Mutations in an antibody Fv directed at an Olivibacter HMA domain-containing protein

The surface covered by the antibody, on an HMA domain-containing protein from Olivibacter, consisted mainly of two helical stretches and the loops adjoining them. It combined hydrophobic side chains with acidic residues and exposed backbone. All structures were computed, and every statement about binding came from a prediction of the interface rather than a measurement.

Target sequence: METLKFKTSLDTTSALKVIDPLLKGIEGLKKWTVDFDSIYNLLIVEGVGLCASEIVHCLQFAGFKVVRLYEEG

Starting Fv: VH: QVQLVESGGGSVQPGRSLRLSCEASGFTLSDYSMHWVRQPPGKGLEWVSSISAILGTTAYADSVKGRFTISRDNARNSLYLQMNSLRLEDTAFYYCAKTGLPYAYVGARMDYWGQGTLVTVSS VL: QSVLTQPPSASGTPGQRVTISCSGSSSNFGDSHVYWYQQLPGTAPKLLIYRNNERQSGVPDRFSGSRSGTSASLAISGLRSEDEADYYCAAWDFSLGARAVFGTGTKVTVL

Predicted structure:
Amino acid sequence: METLKFKTSLDTTSALKVIDPLLKGIEGLKKWTVDFDSIYNLLIVEGVGLCASEIVHCLQFAGFKVVRLYEEG
Amino acid sequence: QVQLVESGGGSVQPGRSLRLSCEASGFTLSDYSMHWVRQPPGKGLEWVSSISAILGTTAYADSVKGRFTISRDNARNSLYLQMNSLRLEDTAFYYCAKTGLPYAYVGARMDYWGQGTLVTVSS
Amino acid sequence: QSVLTQPPSASGTPGQRVTISCSGSSSNFGDSHVYWYQQLPGTAPKLLIYRNNERQSGVPDRFSGSRSGTSASLAISGLRSEDEADYYCAAWDFSLGARAVFGTGTKVTVL
């Protein structure tokens, strides 16, 4: 199980309804959440064998700004 | 249970058009990303085009962009490839292929393939 | 169009291990997954391995995949005559939109 984090433009609950079916199509993705209280509108994705570039491209294709955040220890 | 049956192949002269069809059964075609992949006789596989589930966004190999159009017809549960301005190098077996997950974005495995239809472009 | 590089052929005797390499670039291998397809003579391709090392349902465990950087490998252990086929790696290139890229193909011969 791995965790990926993204800074996003996802700032409404209606945006979550748009991305839900797209993220369900990504193999190995188990859970996702958006933290609206974060200054990043932090998207947190949990799964197995995740490809961050696929997630970024998929959400950018839907019209959202998305940038991967790398964790610091 | 899952079947993909390609048709519409044949022999044509350069500059002409053909439309390939891929009829799906055992699943709802529009729930999956679908692909066309070709293989010249005796040669390797070459991706041609894809159409995503949900949004229906299309992508094309540079070699066919502007000449080929991928589309689908939900009422007929069918995928199409309109092939215009055909060239000698378009001669190949054309396969349609399905992703392994419903609602999959195009970047997923191609877990089921049809048996192919032959297109021959010759003078 | 980008292509993944494979040796044109590989061979072994029954029971041996055969390994097929697949070389890509940072654009088409980045953090993208590698897939492996088997094509028996006169048939359509069949998925063997997805997401670098996961076996498709019904694929024997003597088929295994691995990935390191811009290189990937398919191994066939306990080689059998029915493994004589063409093998293709594939990946999705996300640098210019989502585009599938296939390897050049490897013919495996069982001696």

Numbering is sequential along each chain and follows no antibody scheme; residues labelled heavy or light belong to the binder. In the starting model, heavy CDR-H2 lay against target Pro21, Leu22 and Phe61, and CDR-H3 reached target Gly25, Glu27, His57 and Cys58. The light chain met target Glu27 and much of the segment from Gly49 to His57. Each candidate was made from, and compared with, the best design so far, called the incumbent.

In the first candidate, heavy Gly107→Asn with light Phe94→Lys, the predicted interaction with the target was greatly weakened. Light Phe94 had rested on target Cys51, Ser53, Glu54 and His57, whereas heavy Gly107 only grazed Glu54. No reliable complex was obtained, and either the lost aromatic surface or the added bulk at the glycine could have been responsible.

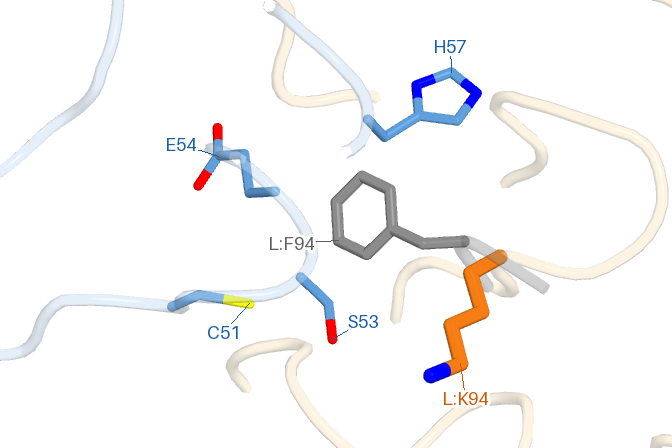
Light Phe94→Lys beside target Cys51, Ser53, Glu54 and His57, with the old side chain gray, the new one orange and target residues blue. Only one of the repeated predictions is pictured each time, with dashes for its possible hydrogen bonds; a bond that most other predictions lack is treated as absent in the text.

Computationally, the candidate carrying heavy Thr57→Ala bound comparably to the incumbent. Alanine touched target Phe61 as threonine had, suggesting that the hydroxyl contributed little. The starting design was retained.

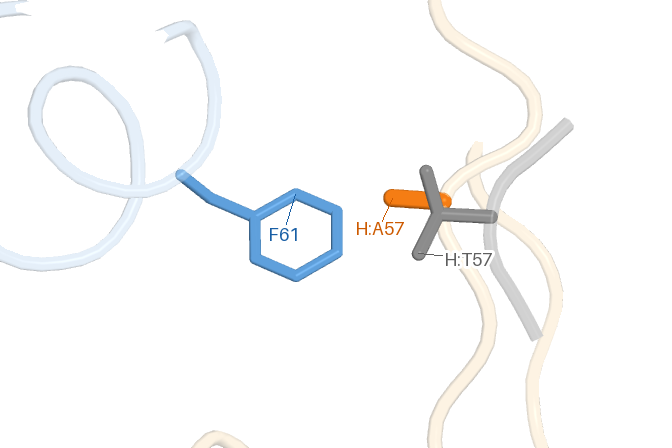
Heavy Thr57→Ala beside target Phe61.

Taken together, heavy Ser52→Val and Leu101→Phe with light Val34→Phe and Gly97→Gln were predicted to tighten binding. Heavy Leu101 had contacted only target Glu27, while phenylalanine extended across Gly25, Ile26 and Glu27, plausibly because a flat ring fits well against a glycine-containing stretch of backbone. Heavy position 52 and light position 34 made no persistent target contact, and light position 97 remained marginal to target His57. Although no mutation was isolated here, all four entered the new incumbent.

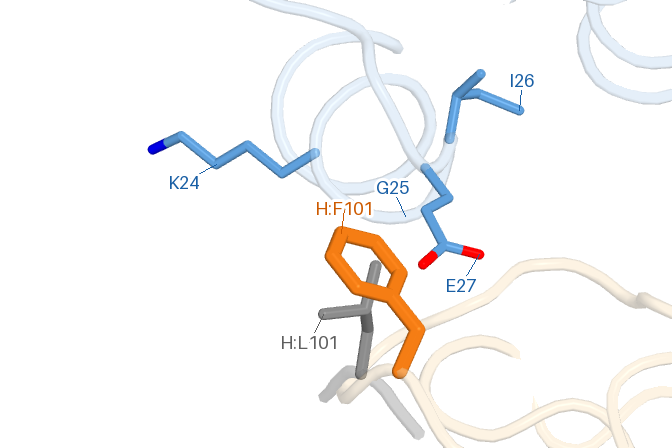
Heavy Leu101→Phe beside target Lys24, Gly25, Ile26 and Glu27.

Once heavy Leu55→Ser, Phe101→Tyr and Arg109→Leu and light Arg51→Gly were introduced, the Fv became a far weaker predicted binder. Heavy Arg109 had formed a salt bridge with target Glu27, and light Arg51 had hydrogen-bonded to the backbone of target Glu27 and Val48. Removing both positive charges near this glutamate may have been costly, but the candidate could not be placed with confidence, and the other mutations also altered contact residues.

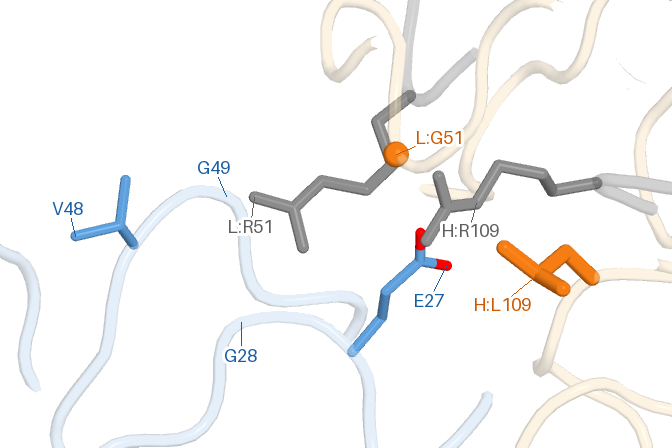
Light Arg51→Gly and heavy Arg109→Leu beside target Glu27, Gly28, Val48 and Gly49.

In the heavy Tyr105→Ile candidate, the modelled interaction was strengthened. Tyrosine had hydrogen-bonded to target His57 and lain against His57 and Cys58; isoleucine instead sat among Leu22, Cys58 and Phe61. Heavy Val106 and light Ala98 gained contact with target His57, while heavy Ile54 left target Pro21. A branched aliphatic side chain apparently suited this hydrophobic patch well enough to outweigh the lost hydrogen bond. The mutation was carried forward.

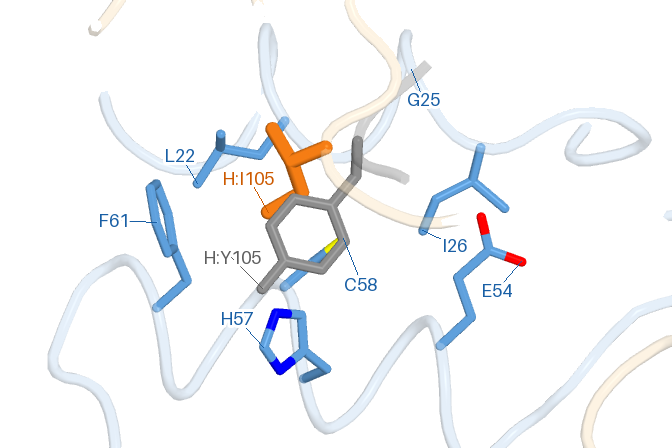
Heavy Tyr105→Ile among target residues including Leu22, His57, Cys58 and Phe61.

Computationally, the candidate carrying heavy Phe101→Leu and light Ala98→Phe bound less favorably than the incumbent. Leucine again reached only target Glu27, giving up Gly25 and Ile26. Light position 98 shifted from target His57 to Phe61, and heavy Val106 also lost His57, although light Phe94 gained a backbone hydrogen bond with it. This was consistent with a benefit from the ring at heavy position 101, without separating the two mutations.

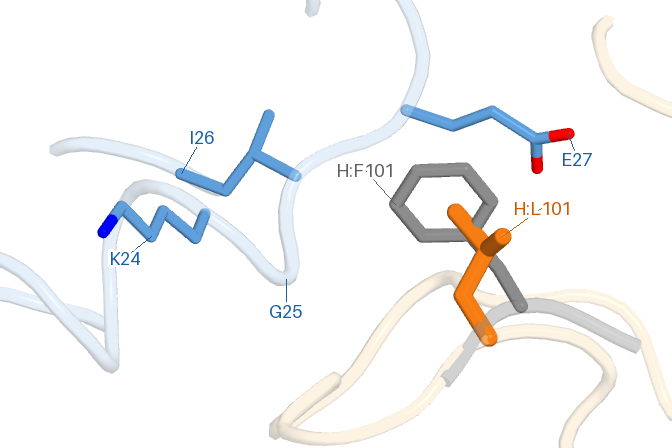
Heavy Phe101→Leu beside target Lys24, Gly25, Ile26 and Glu27.

As a set, heavy Phe101→Leu with light Asp31→Asn, Ser32→Ala and Arg51→Asn gave a candidate expected to bind much less tightly. Light Asp31 had hydrogen-bonded to the backbone of target Ala52 and Ser53 and to the Ser53 side chain, while light Ser32 only brushed target Cys51. The other two mutations affected residues lying against target Glu27. Without a dependable model of the complex, the loss could not be assigned to either site.

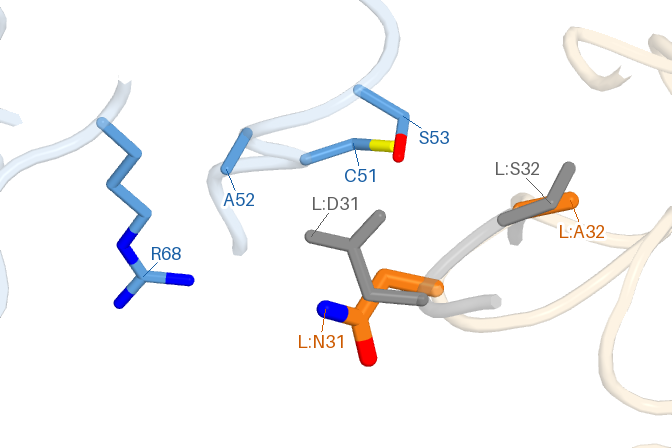
Light Asp31→Asn and Ser32→Ala beside target Cys51, Ala52, Ser53 and Arg68.

With heavy Leu55→Ser, Tyr103→Ser and Val106→Ile and light Phe94→Leu in place, the Fv became a much weaker binder in the prediction. In the incumbent, heavy Leu55 met target Phe61, heavy Val106 and light Phe94 both covered target Glu54 and His57, and heavy Tyr103 was peripheral. Packing along that helix may have been disturbed, although no clear binding mode emerged to confirm it.

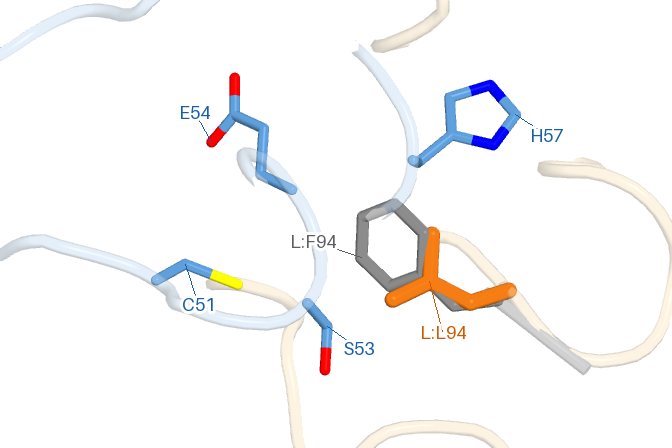
Light Phe94→Leu beside target Cys51, Ser53, Glu54 and His57.

In the heavy Tyr103→Thr candidate, the computed interaction was weakened. Tyrosine had only skimmed target Pro21 and Gly25, whereas threonine settled against Gly25 and hydrogen-bonded to its backbone, and heavy Ala104 reached target Leu22. However, heavy Ile105 lost target Phe61 and heavy Val106 lost target His57. The local gains seemed to come at the expense of more valuable packing further along CDR-H3.

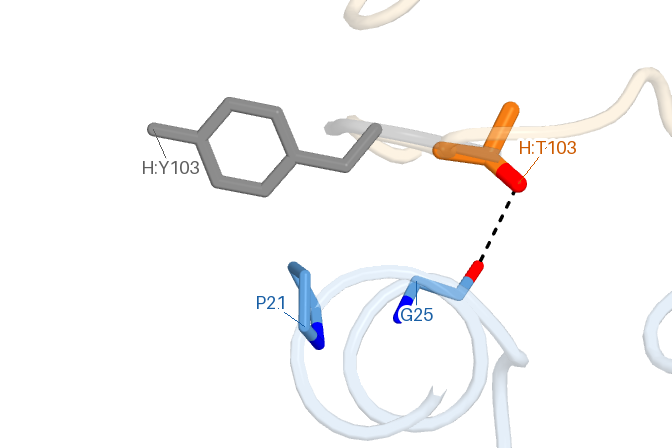
Heavy Tyr103→Thr beside target Pro21 and Gly25.

Computationally, the candidate carrying heavy Pro102→Trp and light His33→Trp bound far less favorably than the incumbent. Light His33 had hydrogen-bonded to the backbone of target Gly49 and touched Cys51, while heavy Pro102 lay at the fringe of target Lys24 and Gly25. The complex was not reliably modelled. Either indole might have been too large, and removing proline might also have changed the shape of CDR-H3.

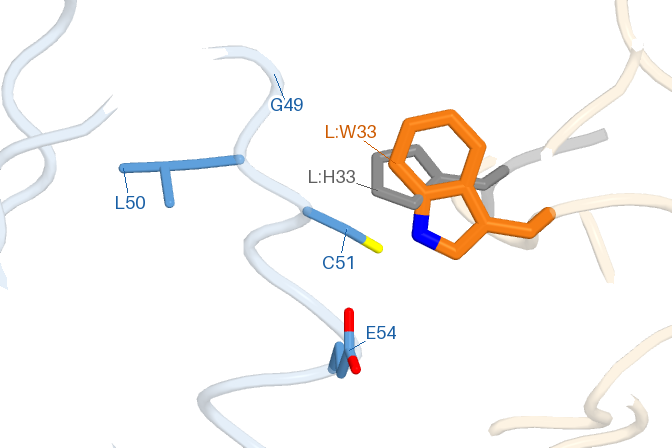
Light His33→Trp beside target Gly49, Leu50, Cys51 and Glu54.

Taken as a pair, light Asp31→Glu and Arg51→Tyr were predicted to make binding much less tight. Glutamate kept the charge but lengthened the side chain that had bonded to target Ala52 and Ser53. Tyrosine replaced the arginine that had lain on target Glu27 and bonded to the Val48 backbone. Either could have spoiled a polar contact, but the candidate's placement was too uncertain to tell.

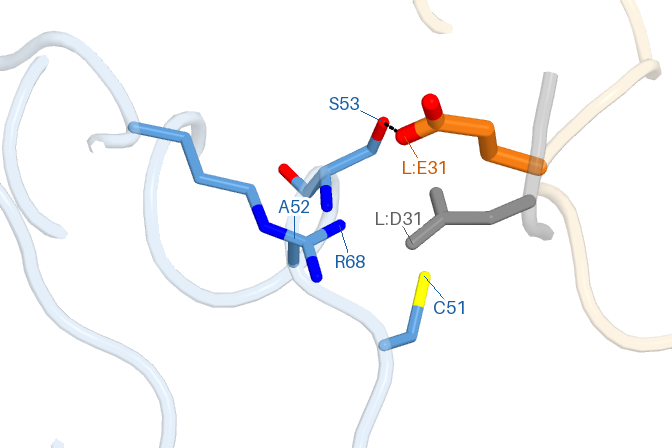
Light Asp31→Glu beside target Cys51, Ala52, Ser53 and Arg68.

Once heavy Leu55→Arg, Pro102→Ser and Ile105→Val and light Phe94→Met were introduced, predicted binding became far weaker. These mutations put a charge near target Phe61, shortened the side chain among target Leu22, Cys58 and Phe61, and removed the ring over target Ser53, Glu54 and His57. Poorer packing was a plausible cause, with no trustworthy structure to test it.

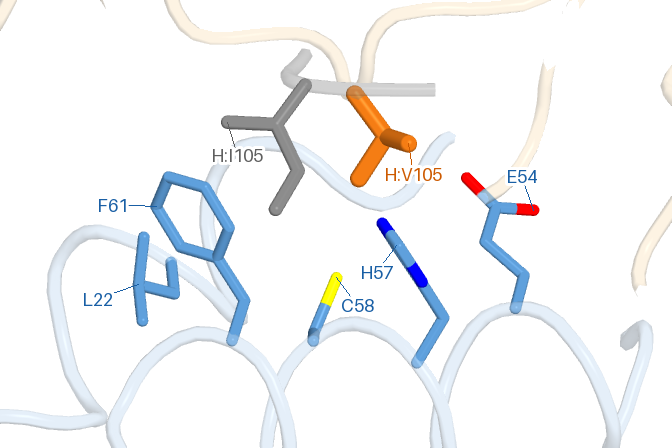
Heavy Ile105→Val beside target Leu22, Glu54, His57, Cys58 and Phe61.

In the light Phe94→Tyr candidate, the predicted interaction was preserved. Tyrosine covered target Ser53, Glu54 and His57 as phenylalanine had, so the hydroxyl appeared to be tolerated without benefit. The incumbent kept phenylalanine.

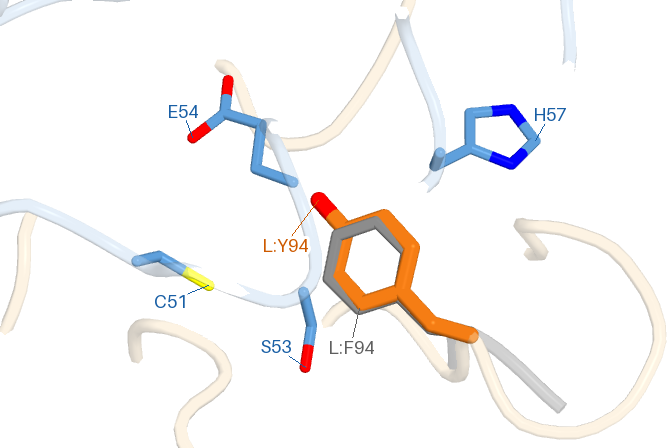
Light Phe94→Tyr beside target Cys51, Ser53, Glu54 and His57.

Computationally, the candidate carrying light Phe94→Val bound much less favorably than the incumbent, and it found no well-defined position on the target. Valine was probably too short to span target Ser53, Glu54 and His57. Together with the tolerance of tyrosine, this pointed to a need for a broad aromatic face, and agreed with the losses in the combinations containing lysine, leucine or methionine here.

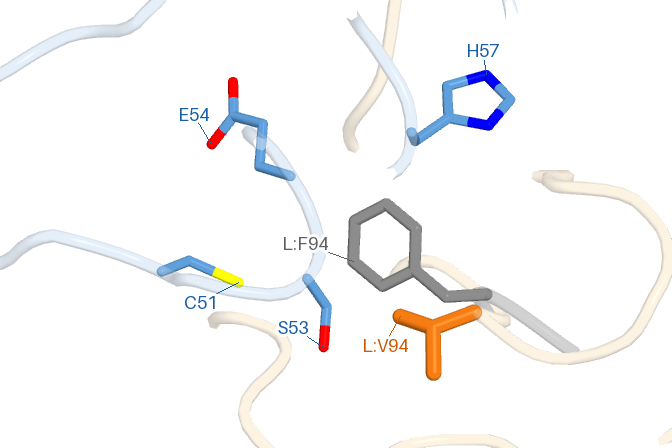
Light Phe94→Val beside target Cys51, Ser53, Glu54 and His57.

Taken alone, light Asp31→Asn gave a candidate expected to bind far less tightly. Aspartate had hydrogen-bonded to target Ala52 and Ser53 at the start of a helix, where exposed backbone NH groups generally favor a negative charge. Asparagine, similar in size but neutral, yielded no reliable complex, suggesting that the carboxylate mattered. The earlier loss in the glutamate-containing pair left open whether exact reach mattered too.

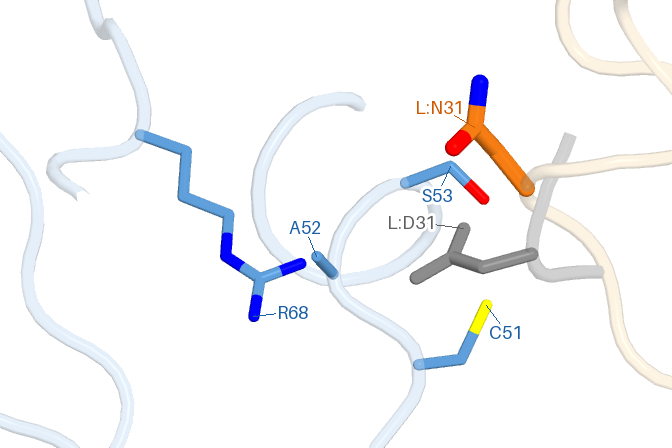
Light Asp31→Asn beside target Cys51, Ala52, Ser53 and Arg68.

After heavy Ile105→Gln and Arg109→Gly were introduced, the Fv became a weaker predicted binder. Polar glutamine kept target Cys58 but lost Leu22 and Phe61, and glycine abolished the salt bridge to target Glu27. Heavy Leu55, Phe101 and Val106 also lost target Phe61, Ile26 and His57, respectively, although heavy Val52 gained Phe61. Both mutations may have contributed.

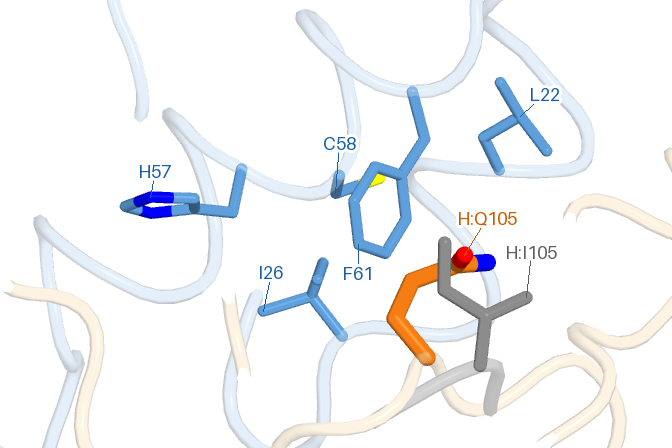
Heavy Ile105→Gln beside target Leu22, Ile26, His57, Cys58 and Phe61.

In the light Arg51→Ser candidate, the modelled interaction was weakened. Serine hydrogen-bonded to target Glu27, but arginine's packing against that residue and its bond to the target Val48 backbone were gone. The long cationic side chain apparently served better because it could reach both target loops.

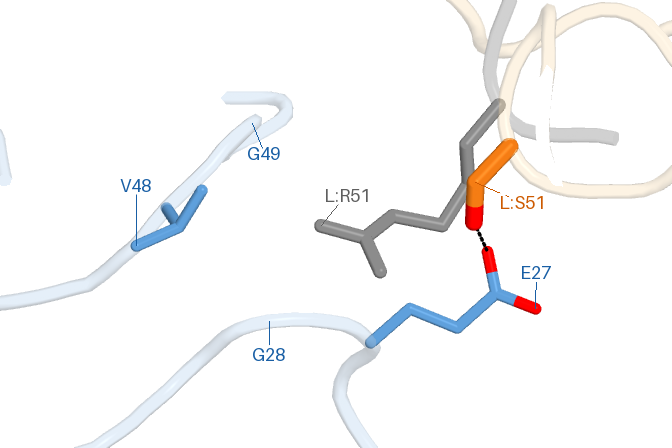
Light Arg51→Ser beside target Glu27, Gly28, Val48 and Gly49.

Computationally, the candidate carrying heavy Leu55→Met and light Trp92→Asn bound more favorably than the incumbent. Methionine lay against target Phe61 as leucine had, light position 92 made no lasting target contact in either form, and light Asp31 lost its packing against target Ala52. These contacts did not explain the gain. Both mutations were kept.

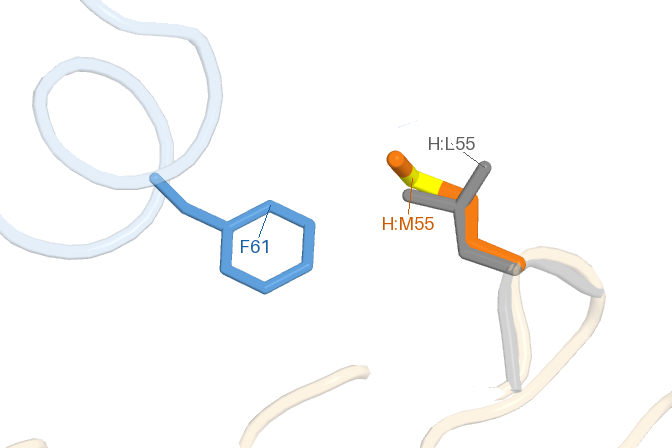
Heavy Leu55→Met beside target Phe61.

This last candidate was the best overall, with a confidently modelled interface and far better predicted binding than the start. It carried heavy Ser52→Val, Leu55→Met, Leu101→Phe and Tyr105→Ile, with light Val34→Phe, Trp92→Asn and Gly97→Gln.

Final Fv: VH: QVQLVESGGGSVQPGRSLRLSCEASGFTLSDYSMHWVRQPPGKGLEWVSSIVAIMGTTAYADSVKGRFTISRDNARNSLYLQMNSLRLEDTAFYYCAKTGFPYAIVGARMDYWGQGTLVTVSS VL: QSVLTQPPSASGTPGQRVTISCSGSSSNFGDSHFYWYQQLPGTAPKLLIYRNNERQSGVPDRFSGSRSGTSASLAISGLRSEDEADYYCAANDFSLQARAVFGTGTKVTVL

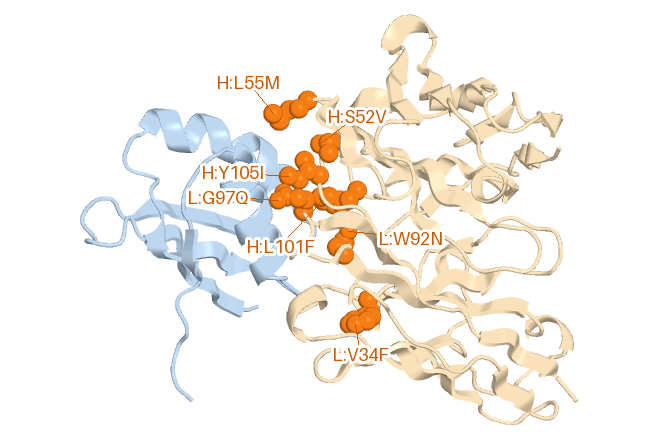
The whole final complex, with the target pale blue, the binder pale orange and side chains that differ from the start as orange spheres.

Against this target, the predictions favored hydrophobic packing flanked by specific polar contacts. The clearest preferences, each supported by a single mutation, were isoleucine at heavy 105 against target Leu22, Cys58 and Phe61; phenylalanine or tyrosine at light 94 over target Ser53, Glu54 and His57; aspartate at light 31 against target Ala52 and Ser53; and arginine at light 51 between target Glu27 and Val48. Evidence from combined mutations also favored phenylalanine at heavy 101 across target Gly25 to Glu27, arginine at heavy 109 opposite target Glu27, histidine at light 33 beside target Gly49, and a nonpolar residue such as methionine at heavy 55 against target Phe61. The predictions disfavored neutralizing light Asp31, shortening light Arg51, removing the ring at light 94, and gaining a peripheral hydrogen bond at the cost of packing against target His57 and Phe61.